# Substitutions in a minibinder against an NmrA-like domain

The binder covered a broad surface of an NmrA-like domain-containing protein from leotiomyceta. Part of this surface consisted of loops bearing glycines, polar residues and a pair of basic side chains. Another part was largely nonpolar, built from leucine-rich helices and a proline-containing loop. The binder had 63 residues and three helices, with an extended loop between the first two.

Target sequence: MKAIAVAGGTGHVGRTIVEILAQSPAFKLIVLGRKESPSNPEEPVHVAVDYSNVEAVATALEQHNVHTVISAIQVANEEASAAEANLIKAAGQSSSVKRFIMSGWGSLPSEMSPTSVFQKSSLEALRKTDLEWTRFAVGYFLDCYNLTSLKTHLPPLSFAIDVANKKAAIPGTGNEPIAFTYTYDVGKFVAAFLEEPKWDELTFCYGEKTTWNEFVKVAEEVTGSSFDVTYDPLEKLQKGETTELPAQKAELALSPFPEALTRQLLALLGIWSVTGQFDIPHEGSLNAKYPEIKPVTIREALQDGWRR

Starting binder sequence: MSDLKTPEEAIEYFKDELPDSSFDLSGGNLVAIGFQAYRLIKKFPEKKDEIKEHAQKYLKHLQ

Modelled complex:
């Protein structure tokens, strides 16, 4: 039985990973966070850590005989980036830790990402250790489309397809390949991957590879409604412009973030859709290695939340 | 989606348990953070300034 520590294990992706791994007798789960929770024999142990104290984090990892650390920290600001870098340093100093999964849980790596500086910091920290490490690229999360009976810890994200209002603002031609992935399937691939005898520095898994145009077609079939479709070509997206969806209107106007910045980030997400950042390769993927894992399809997800 | 039922849980969400990214490498997670902040401010308007302050920490590196 291997002890697996999950940082960010009460979050969106991290909580999903903890839930899936806890179902296996092969793993003992330790959730690292800022707060200790009451003991419950039916739940993973929660260990409070201060990431600014590297030596104390290393000691906590050793005390729990942690073999593998999985980071699902939201590495999108300086504080979170420092926390992951310190966790990596602590894992490298720990006598028990052998393996590290770096946070990311999204698109293929890109220098254009607004968080790329933080990814570089974590990679630098990992390369200073003797740990075997990887990061996952999984595509675009299907969970964002209002699941009901299919469990999710992800919040909705109003992007490209506005199913409730039967509208789409599709980046590019809509025929670019995109991997649409349910978070619990990522958890299943992680569970299988933890038993791999050797890790590459970039690991791939995905749900269903298809296109935005096919997504709209399935949404029309499931809802029994025609959609009003507009296309945002790459040239428009490169100017920081997108077609606004009705679902986005209140969120754009009332977000605590500047509206212009939010529009630029939506445009960047559109660019990712067009330029291959969500086109997770099948060759070398965990899908190719574990064909018995049958991911949730776009149709299944939409029927769950949007059936006529 | 996480069911944040109290103003204290909404603050904890942004302060101590901020969500891991499904779009970290794409920047979509920053959009999701902003939209979630809006939804929680709407639900708990008495915590508007605190939620805004914590959420805005995610904008510093874009300066």
């Amino acid at each position: 039985m291997k002890a697996i520590a999950v940082a960010g294990g009460t979050g969106h992706v991290g909580r999903t990973i903890v839930e899936i791994l806890a179902q296996s007798p092969a793993f003992k789960l330790i959730v690292l966070g800022r707060k200790e929770s009451p003991s419950n024999p039916e739940e993973p142990v929660h260990v409070a850590v201060d990431y600014s104290n590297v030596e104390a984090v290393a000691t906590a990892l050793e005390q729990h005989n942690v073999h593998t650390v999985i980071s699902a920290i939201q590495v999108a600001n300086e504080e979170a980036s420092a926390a992951e870098a310190n966790l990596i340093k602590a894992a490298g100093q720990s006598s028990s830790v052998k393996r590290f999964i770096m946070s990311g849980w999204g698109s293929l790596p890109s220098e254009m990402s607004p968080t790329s500086v933080f990814q570089k910091s974590s990679l630098e920290a990992l390369r200073k250790t003797d740990l075997e490490w990887t990061r996952f690229a999984v595509g675009y999360f299907l969970d964002c489309y209002n699941l009901t009976s299919l469990k999710t810890h992800l919040p909705p994200l109003s992007f490209a397809i506005d199913v409730a209002n039967k509208k789409a603002a599709i980046p590019g031609t809509g025929n670019e390949p995109i991997a649409f992935t349910y978070t619990y399937d990522v958890g299943k691939f992680v569970a299988a991957f933890l038993e791999e005898p050797k890790w590459d520095e970039l690991t791939f898994c995905y749900g269903e590879k298809t296109t935005w145009n096919e997504f709209v077609k399935v949404a029309e079939e499931v809802t029994g409604s025609s959609f009003d479709v507009t296309y945002d070509p790459l040239e428009k997206l490169q100017k920081g412009e997108t077609t606004e969806l009705p679902a986005q209107k209140a969120e754009l106007a009332l977000s605590p973030f500047p509206e212009a910045l939010t529009r630029q980030l939506l445009a960047l997400l559109g660019i990712w859709s067009v330029t291959g950042q969500f086109d997770i390769p099948h060759e070398g993927s965990l899908n190719a290695k574990y064909p018995e894992i049958k991911p949730v399809t776009i149709r299944e997800a939409l029927q769950d939340g949007w059936r006529r | 989606m996480s069911d944040l039922k109290t103003p204290e849980e909404a603050i904890e969400y942004f302060k101590d348990e901020l969500p891991d990214s499904s779009f970290d490498l794409s920047g979509g997670n920053l959009v999701a953070i902003g939209f979630q902040a809006y939804r929680l401010i709407k639900k708990f308007p008495e915590k508007k300034d605190e939620i805004k302050e914590h959420a805005q920490k995610y904008l510093k590196h874009l300066q």

All structures and effects were computed rather than measured, each effect reflecting how a structure prediction model scored the interface. In each round, substitutions were made in the baseline, the best design up to that point, and compared with it.

## Round 1: S22W

S22W, in the binder's extended loop, ranked far worse than the starting design. The serine had only grazed target V13 and W105. With tryptophan, the binder could not be placed reliably, so its contacts could not be compared. The large indole ring may have found no room among the target loops.

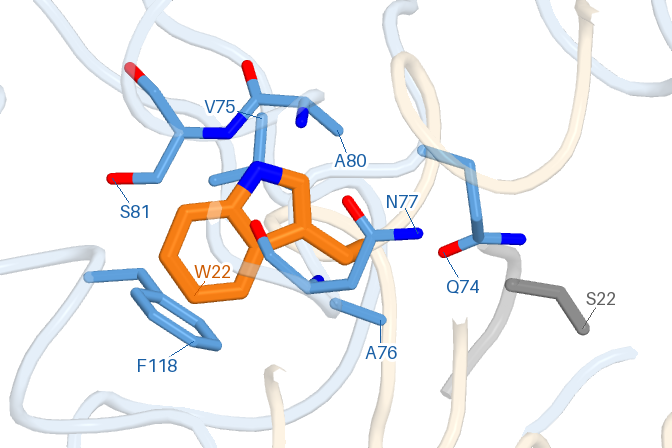
S22W is overlaid on the earlier pose, with the old side chain in gray, the new one in orange and target residues, including Q74, N77 and F118, in blue. Only one of the repeated predictions is pictured each time, with dashes for its possible hydrogen bonds; the description keeps to bonds found in a majority of the models.

## Round 2: S26G+L59I

Predicted affinity increased greatly with S26G in the extended loop and L59I in helix 3, and this variant became the baseline. S26 had rested against target W272, whereas G26 formed backbone hydrogen bonds to target S107, S113 and W272. I59 kept the leucine's contacts with target F257 and L261. Elsewhere, binder P19 and D20 gained contacts with target R34, Q74 and G8, while binder D16 lost its salt bridge to target K35.

Glycine may have let the loop backbone approach its partners more closely, although the contributions of the two substitutions were not separated.

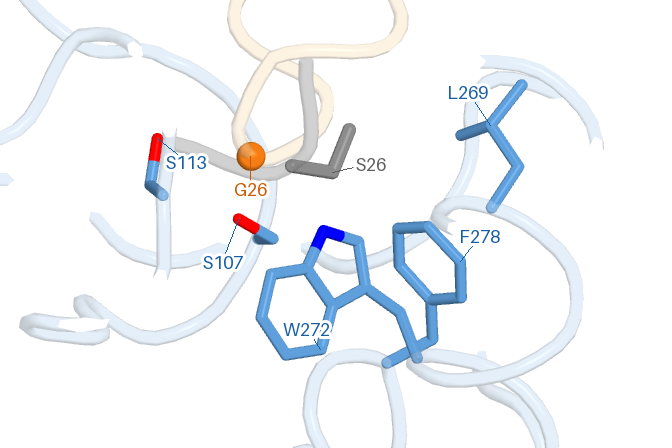
S26G is shown with target S107, S113 and W272.

## Round 3: F35L+A55L

Combining F35L in helix 2 with A55L in helix 3 was predicted to impair binding severely. F35 had spanned target L157, E251 and T262, but leucine reached only E251. L55 added target P256 to the alanine's contact with F257. Binder G26 also lost its hydrogen bonds to target S107 and S113. Removal of the broad aromatic ring was a plausible cause, though added bulk at position 55 could also have shifted the binder.

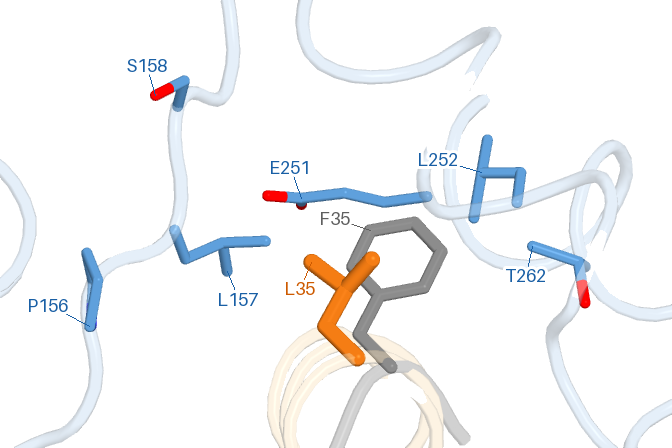
F35L is shown with target L157, E251 and T262.

## Round 4: F23L

The loop substitution F23L was expected to reduce affinity. The phenylalanine had lain against target H12, F141 and P155, while leucine made only marginal contact with target G104, W105 and G106. Helix 1 gained salt bridges to target R34, but binder P19 lost its hold on R34 and Q74. A flat ring probably suited the three cyclic target side chains better than a branched aliphatic group did.

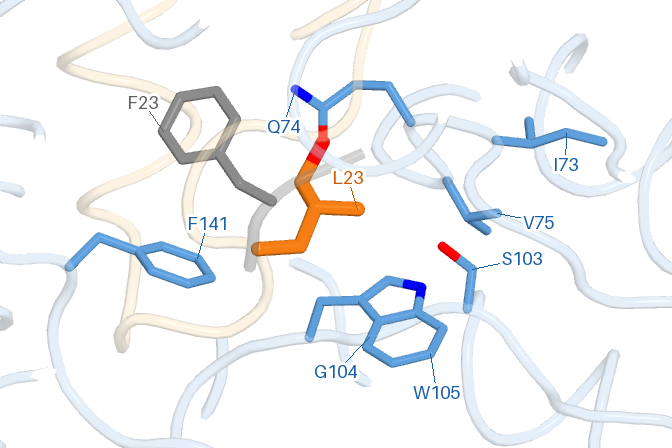
F23L is shown with target G104, W105 and F141.

## Round 5: E17L+S21Q

The variant with E17L in helix 1 and S21Q in the extended loop was expected to be a much weaker binder. E17 had brushed target T10 and G11, and L17 had no consistent partner. S21 had fitted against target G11 and H12, hydrogen bonding to H12 and Q74. Glutamine kept the G11 contact but bonded to target T10 instead.

Binder S22 and D24 also lost hydrogen bonds to the target backbone. The longer side chain at position 21 may have displaced the loop, but an effect of E17L could not be excluded.

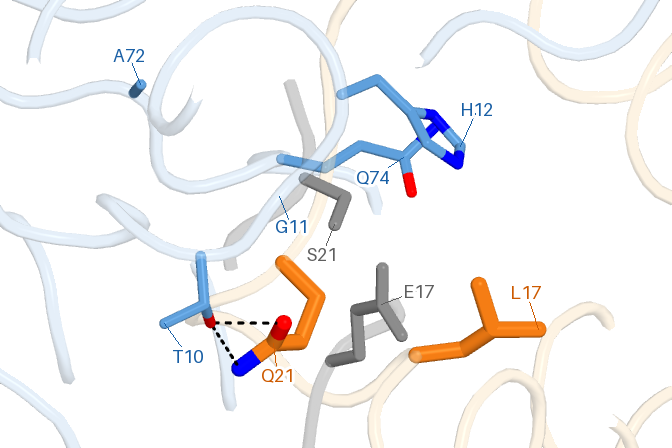
E17L+S21Q is shown with target T10, G11, H12 and Q74.

## Round 6: L25P

Predicted affinity decreased with L25P in the extended loop. Leucine had contacted target Y140 and L269, whereas proline touched F278 instead. Backbone hydrogen bonds from binder P19 to target Q74 and from binder S22 to target V13 also disappeared. Proline is short, restricts the backbone and lacks an amide hydrogen, so it may have disturbed both the nonpolar packing and the shape of the loop.

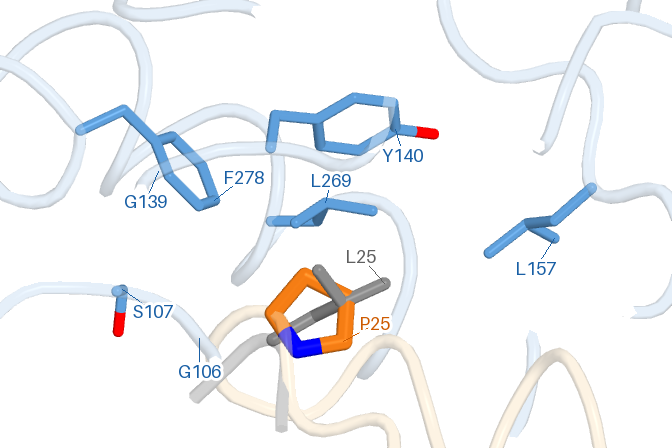
L25P is shown with target Y140, L269 and F278.

## Round 7: F35K+K57R

F35K in helix 2, together with K57R in helix 3, ranked far worse than the baseline. Lysine at position 35 retained contact with target E251, without forming a salt bridge, and lost L157 and T262. At position 57, a salt bridge to target E79 gave way to a faint contact with N77. Either loss could have mattered, although the reduced packing at position 35 resembled that in round 3.

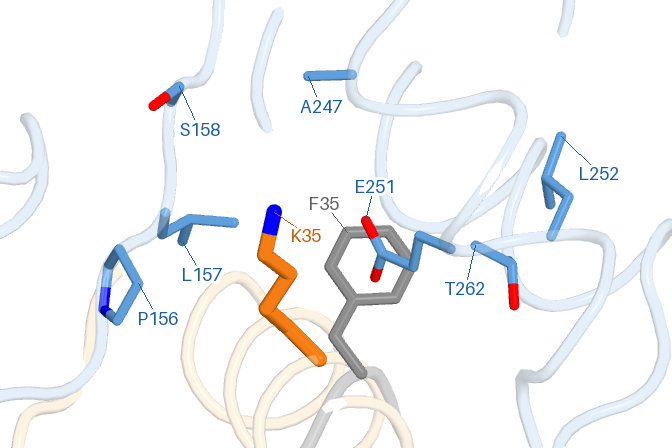
F35K is shown with target L157, E251 and T262.

## Round 8: S22W

S22W, now made in the S26G+L59I background, was expected to reduce affinity sharply. In this baseline, the loop serine sat against target A72 and formed hydrogen bonds with target V13, A72, I73, S103 and G104. The tryptophan variant again yielded no dependable bound structure. The serine's close surroundings supported the inference that this site could not accommodate a bulky residue.

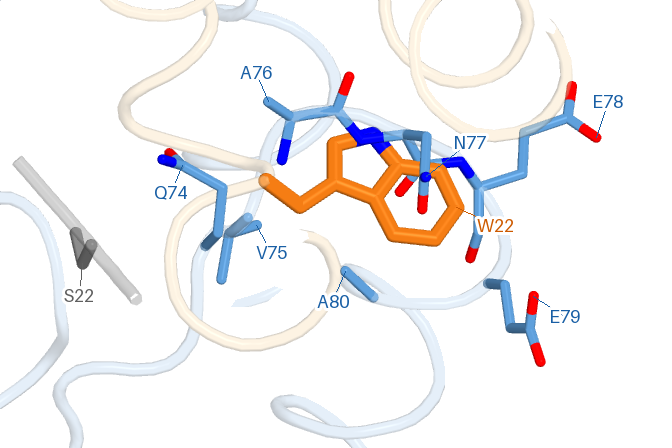
S22W is overlaid on the baseline pose beside target Q74, V75, A76 and N77.

## Round 9: S22G

At the same loop position, S22G was predicted to improve binding and was carried into the baseline. Of the serine's contacts, glycine kept only the backbone hydrogen bond with target A72. Binder D24 gained a backbone hydrogen bond to target S107, while binder F23 lost contact with target H12 and P155, and binder L30 with target P114.

These changes, mostly losses, did not explain the gain. Glycine may have relieved crowding or backbone strain, which would also fit both tryptophan results.

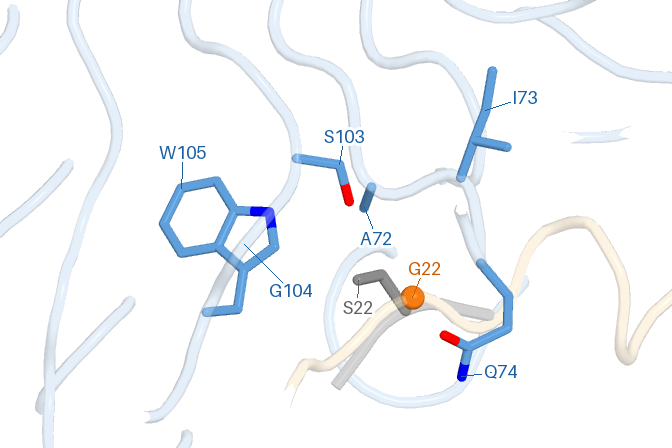
S22G is shown with target A72, S103 and G104.

## Round 10: Q63L

Q63L, at the binder's C terminus, left predicted affinity essentially unchanged and was not retained. Glutamine had skimmed target P258, and leucine made similarly light contact with P258 and L261. The position was probably too peripheral for a nonpolar side chain to bury much surface.

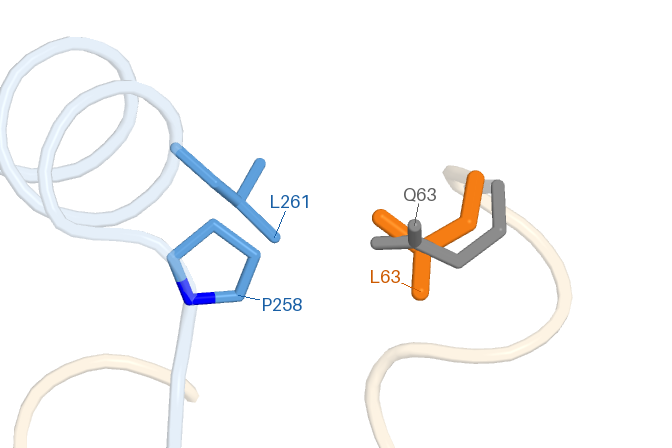
Q63L is shown with target P258 and L261.

## Round 11: P19N

P19N, early in the extended loop, ranked worse. Asparagine preserved the backbone hydrogen bond with target Q74 but lost the proline's packing against target R34. In helix 1, Y13 lost its contacts with target H12 and K15 came close to the like-charged target R34, although E12 and E17 gained polar contacts. The proline ring may have both supplied a packing surface and steadied the exit from the helix.

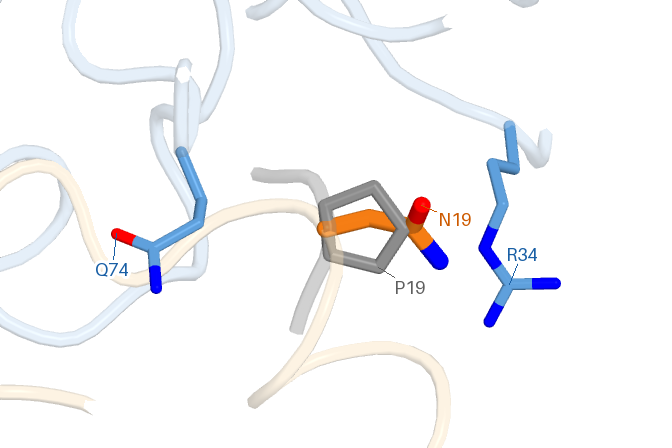
P19N is shown with target R34 and Q74.

## Round 12: L30I+I59L

L30I in helix 2, paired with the reversion I59L in helix 3, was expected to give a weaker binder. I30 added target F257 to the existing contact with L265, while L59 kept target F257 but lost L261. Binder S21 also exchanged contacts with target G11 and H12 for new hydrogen bonds to V13 and Q74. The outcome was compatible with a preference for isoleucine at position 59, but the accompanying substitution left this unresolved.

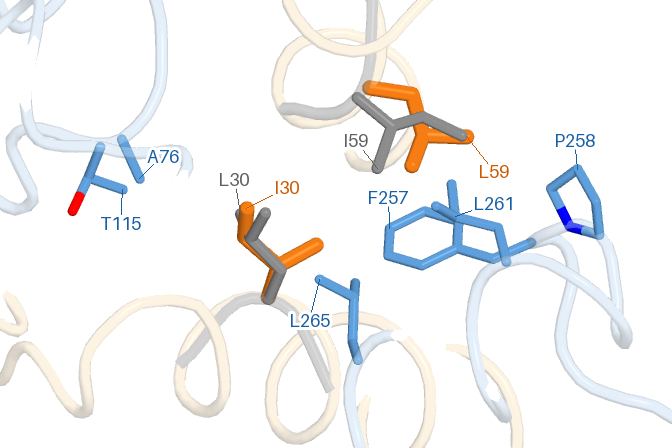
L30I+I59L is shown with target F257, L261 and L265.

## Round 13: L25Q+Y38V

With L25Q in the extended loop and Y38V in helix 2, predicted affinity decreased. Q25 stayed against target Y140 and F141, reached F278 and hydrogen bonded to the backbone of W105, G139 and F141, but lost the leucine's contacts with L269 and W272. V38 kept target E251 and L254 and traded A250 for S255. The new hydrogen bonds may not have repaid the cost of burying a polar amide. Alternatively, valine, smaller and poorly suited to helices, may have been responsible.

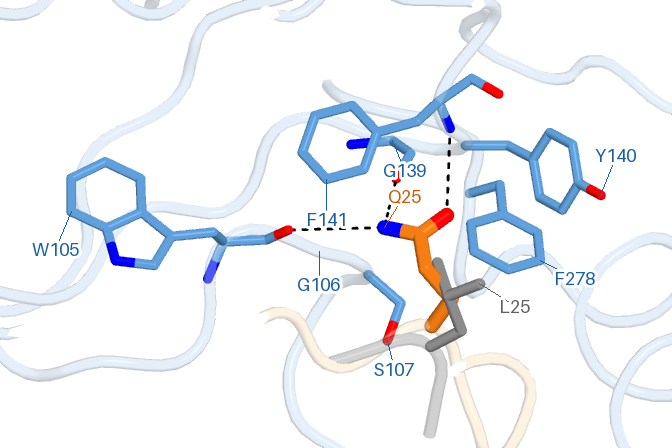
L25Q is shown with target W105, G139, Y140 and F141.

## Round 14: V31L

V31L in helix 2 ranked about level with the baseline, which kept its valine. Both residues nestled against target L157, L265 and L266. Elsewhere, gains such as binder L30 meeting target P114 accompanied losses such as the salt bridge from binder K57 to target E79. This leucine patch appeared to accept either aliphatic side chain.

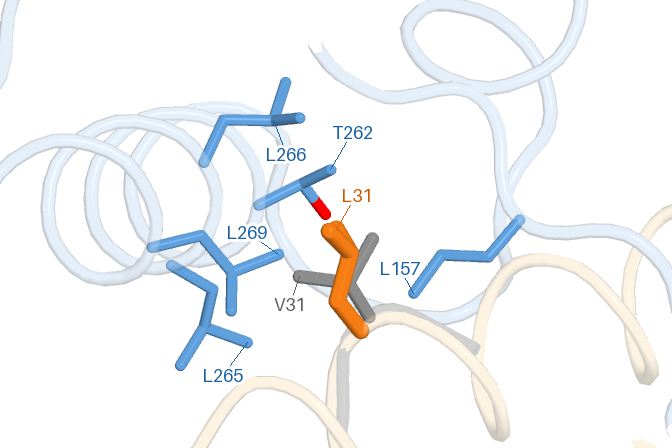
V31L is shown with target L157, L265 and L266.

## Round 15: E17D+K52R

E17D in helix 1 and K52R in helix 3 were together predicted to impair binding greatly. Aspartate lost the glutamate's slight contacts with target T10 and H12, while arginine lay against target P256 as lysine had. These small local differences did not account for so large an effect. The cause may have been indirect, since binder E12, P19 and D20 lost contacts with target K35, Q74 and G8, respectively.

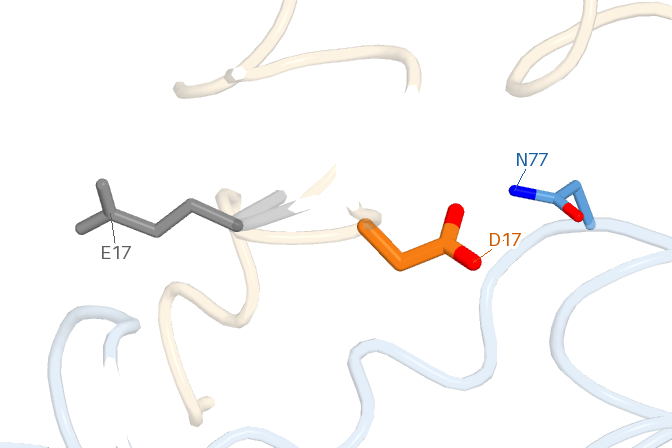
E17D is shown with target N77, with the previous binder overlaid on the new pose.

## The best design and the target's preferences

The best design was the round 9 variant, S22G+S26G+L59I, which ranked far better than the start and had a confidently predicted interface.

Final binder sequence: MSDLKTPEEAIEYFKDELPDSGFDLGGGNLVAIGFQAYRLIKKFPEKKDEIKEHAQKYIKHLQ

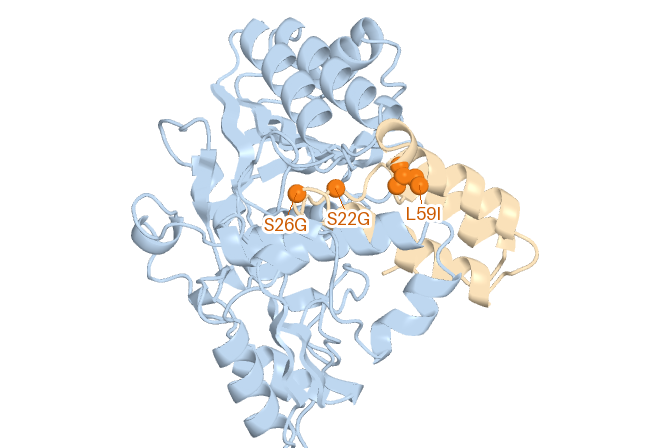
The whole complex is shown with the target in pale blue, the binder in pale orange and the S22G+S26G+L59I positions as orange spheres.

The predictions favored a binder whose loop, from position 19 to 26, lay close enough to the target to form many backbone hydrogen bonds. Small residues suited this arrangement: glycine at 22 and, on the evidence of paired substitutions, serine at 21 and glycine at 26. Nonpolar side chains anchored the loop, with P19 against target R34, F23 against target F141, and L25 against target Y140, F141 and L269.

The helices supplied further packing. Valine or leucine served at binder position 31, and an aromatic ring appeared preferable at 35, although it was never replaced alone. Binder Y38 covered target A250, E251 and L254, and binder I59 covered target F257 and L261. Salt bridges linked binder E12, D20, R39 and K57 to target K35, R34, E251 and E79, respectively.

The predictions argued against bulk at binder position 22, loss of the rings at 19 and 23, and proline at 25. They gave no reward for a nonpolar C-terminal residue, and neither extra hydrogen bonds nor conserved charge guaranteed that predicted affinity would be maintained.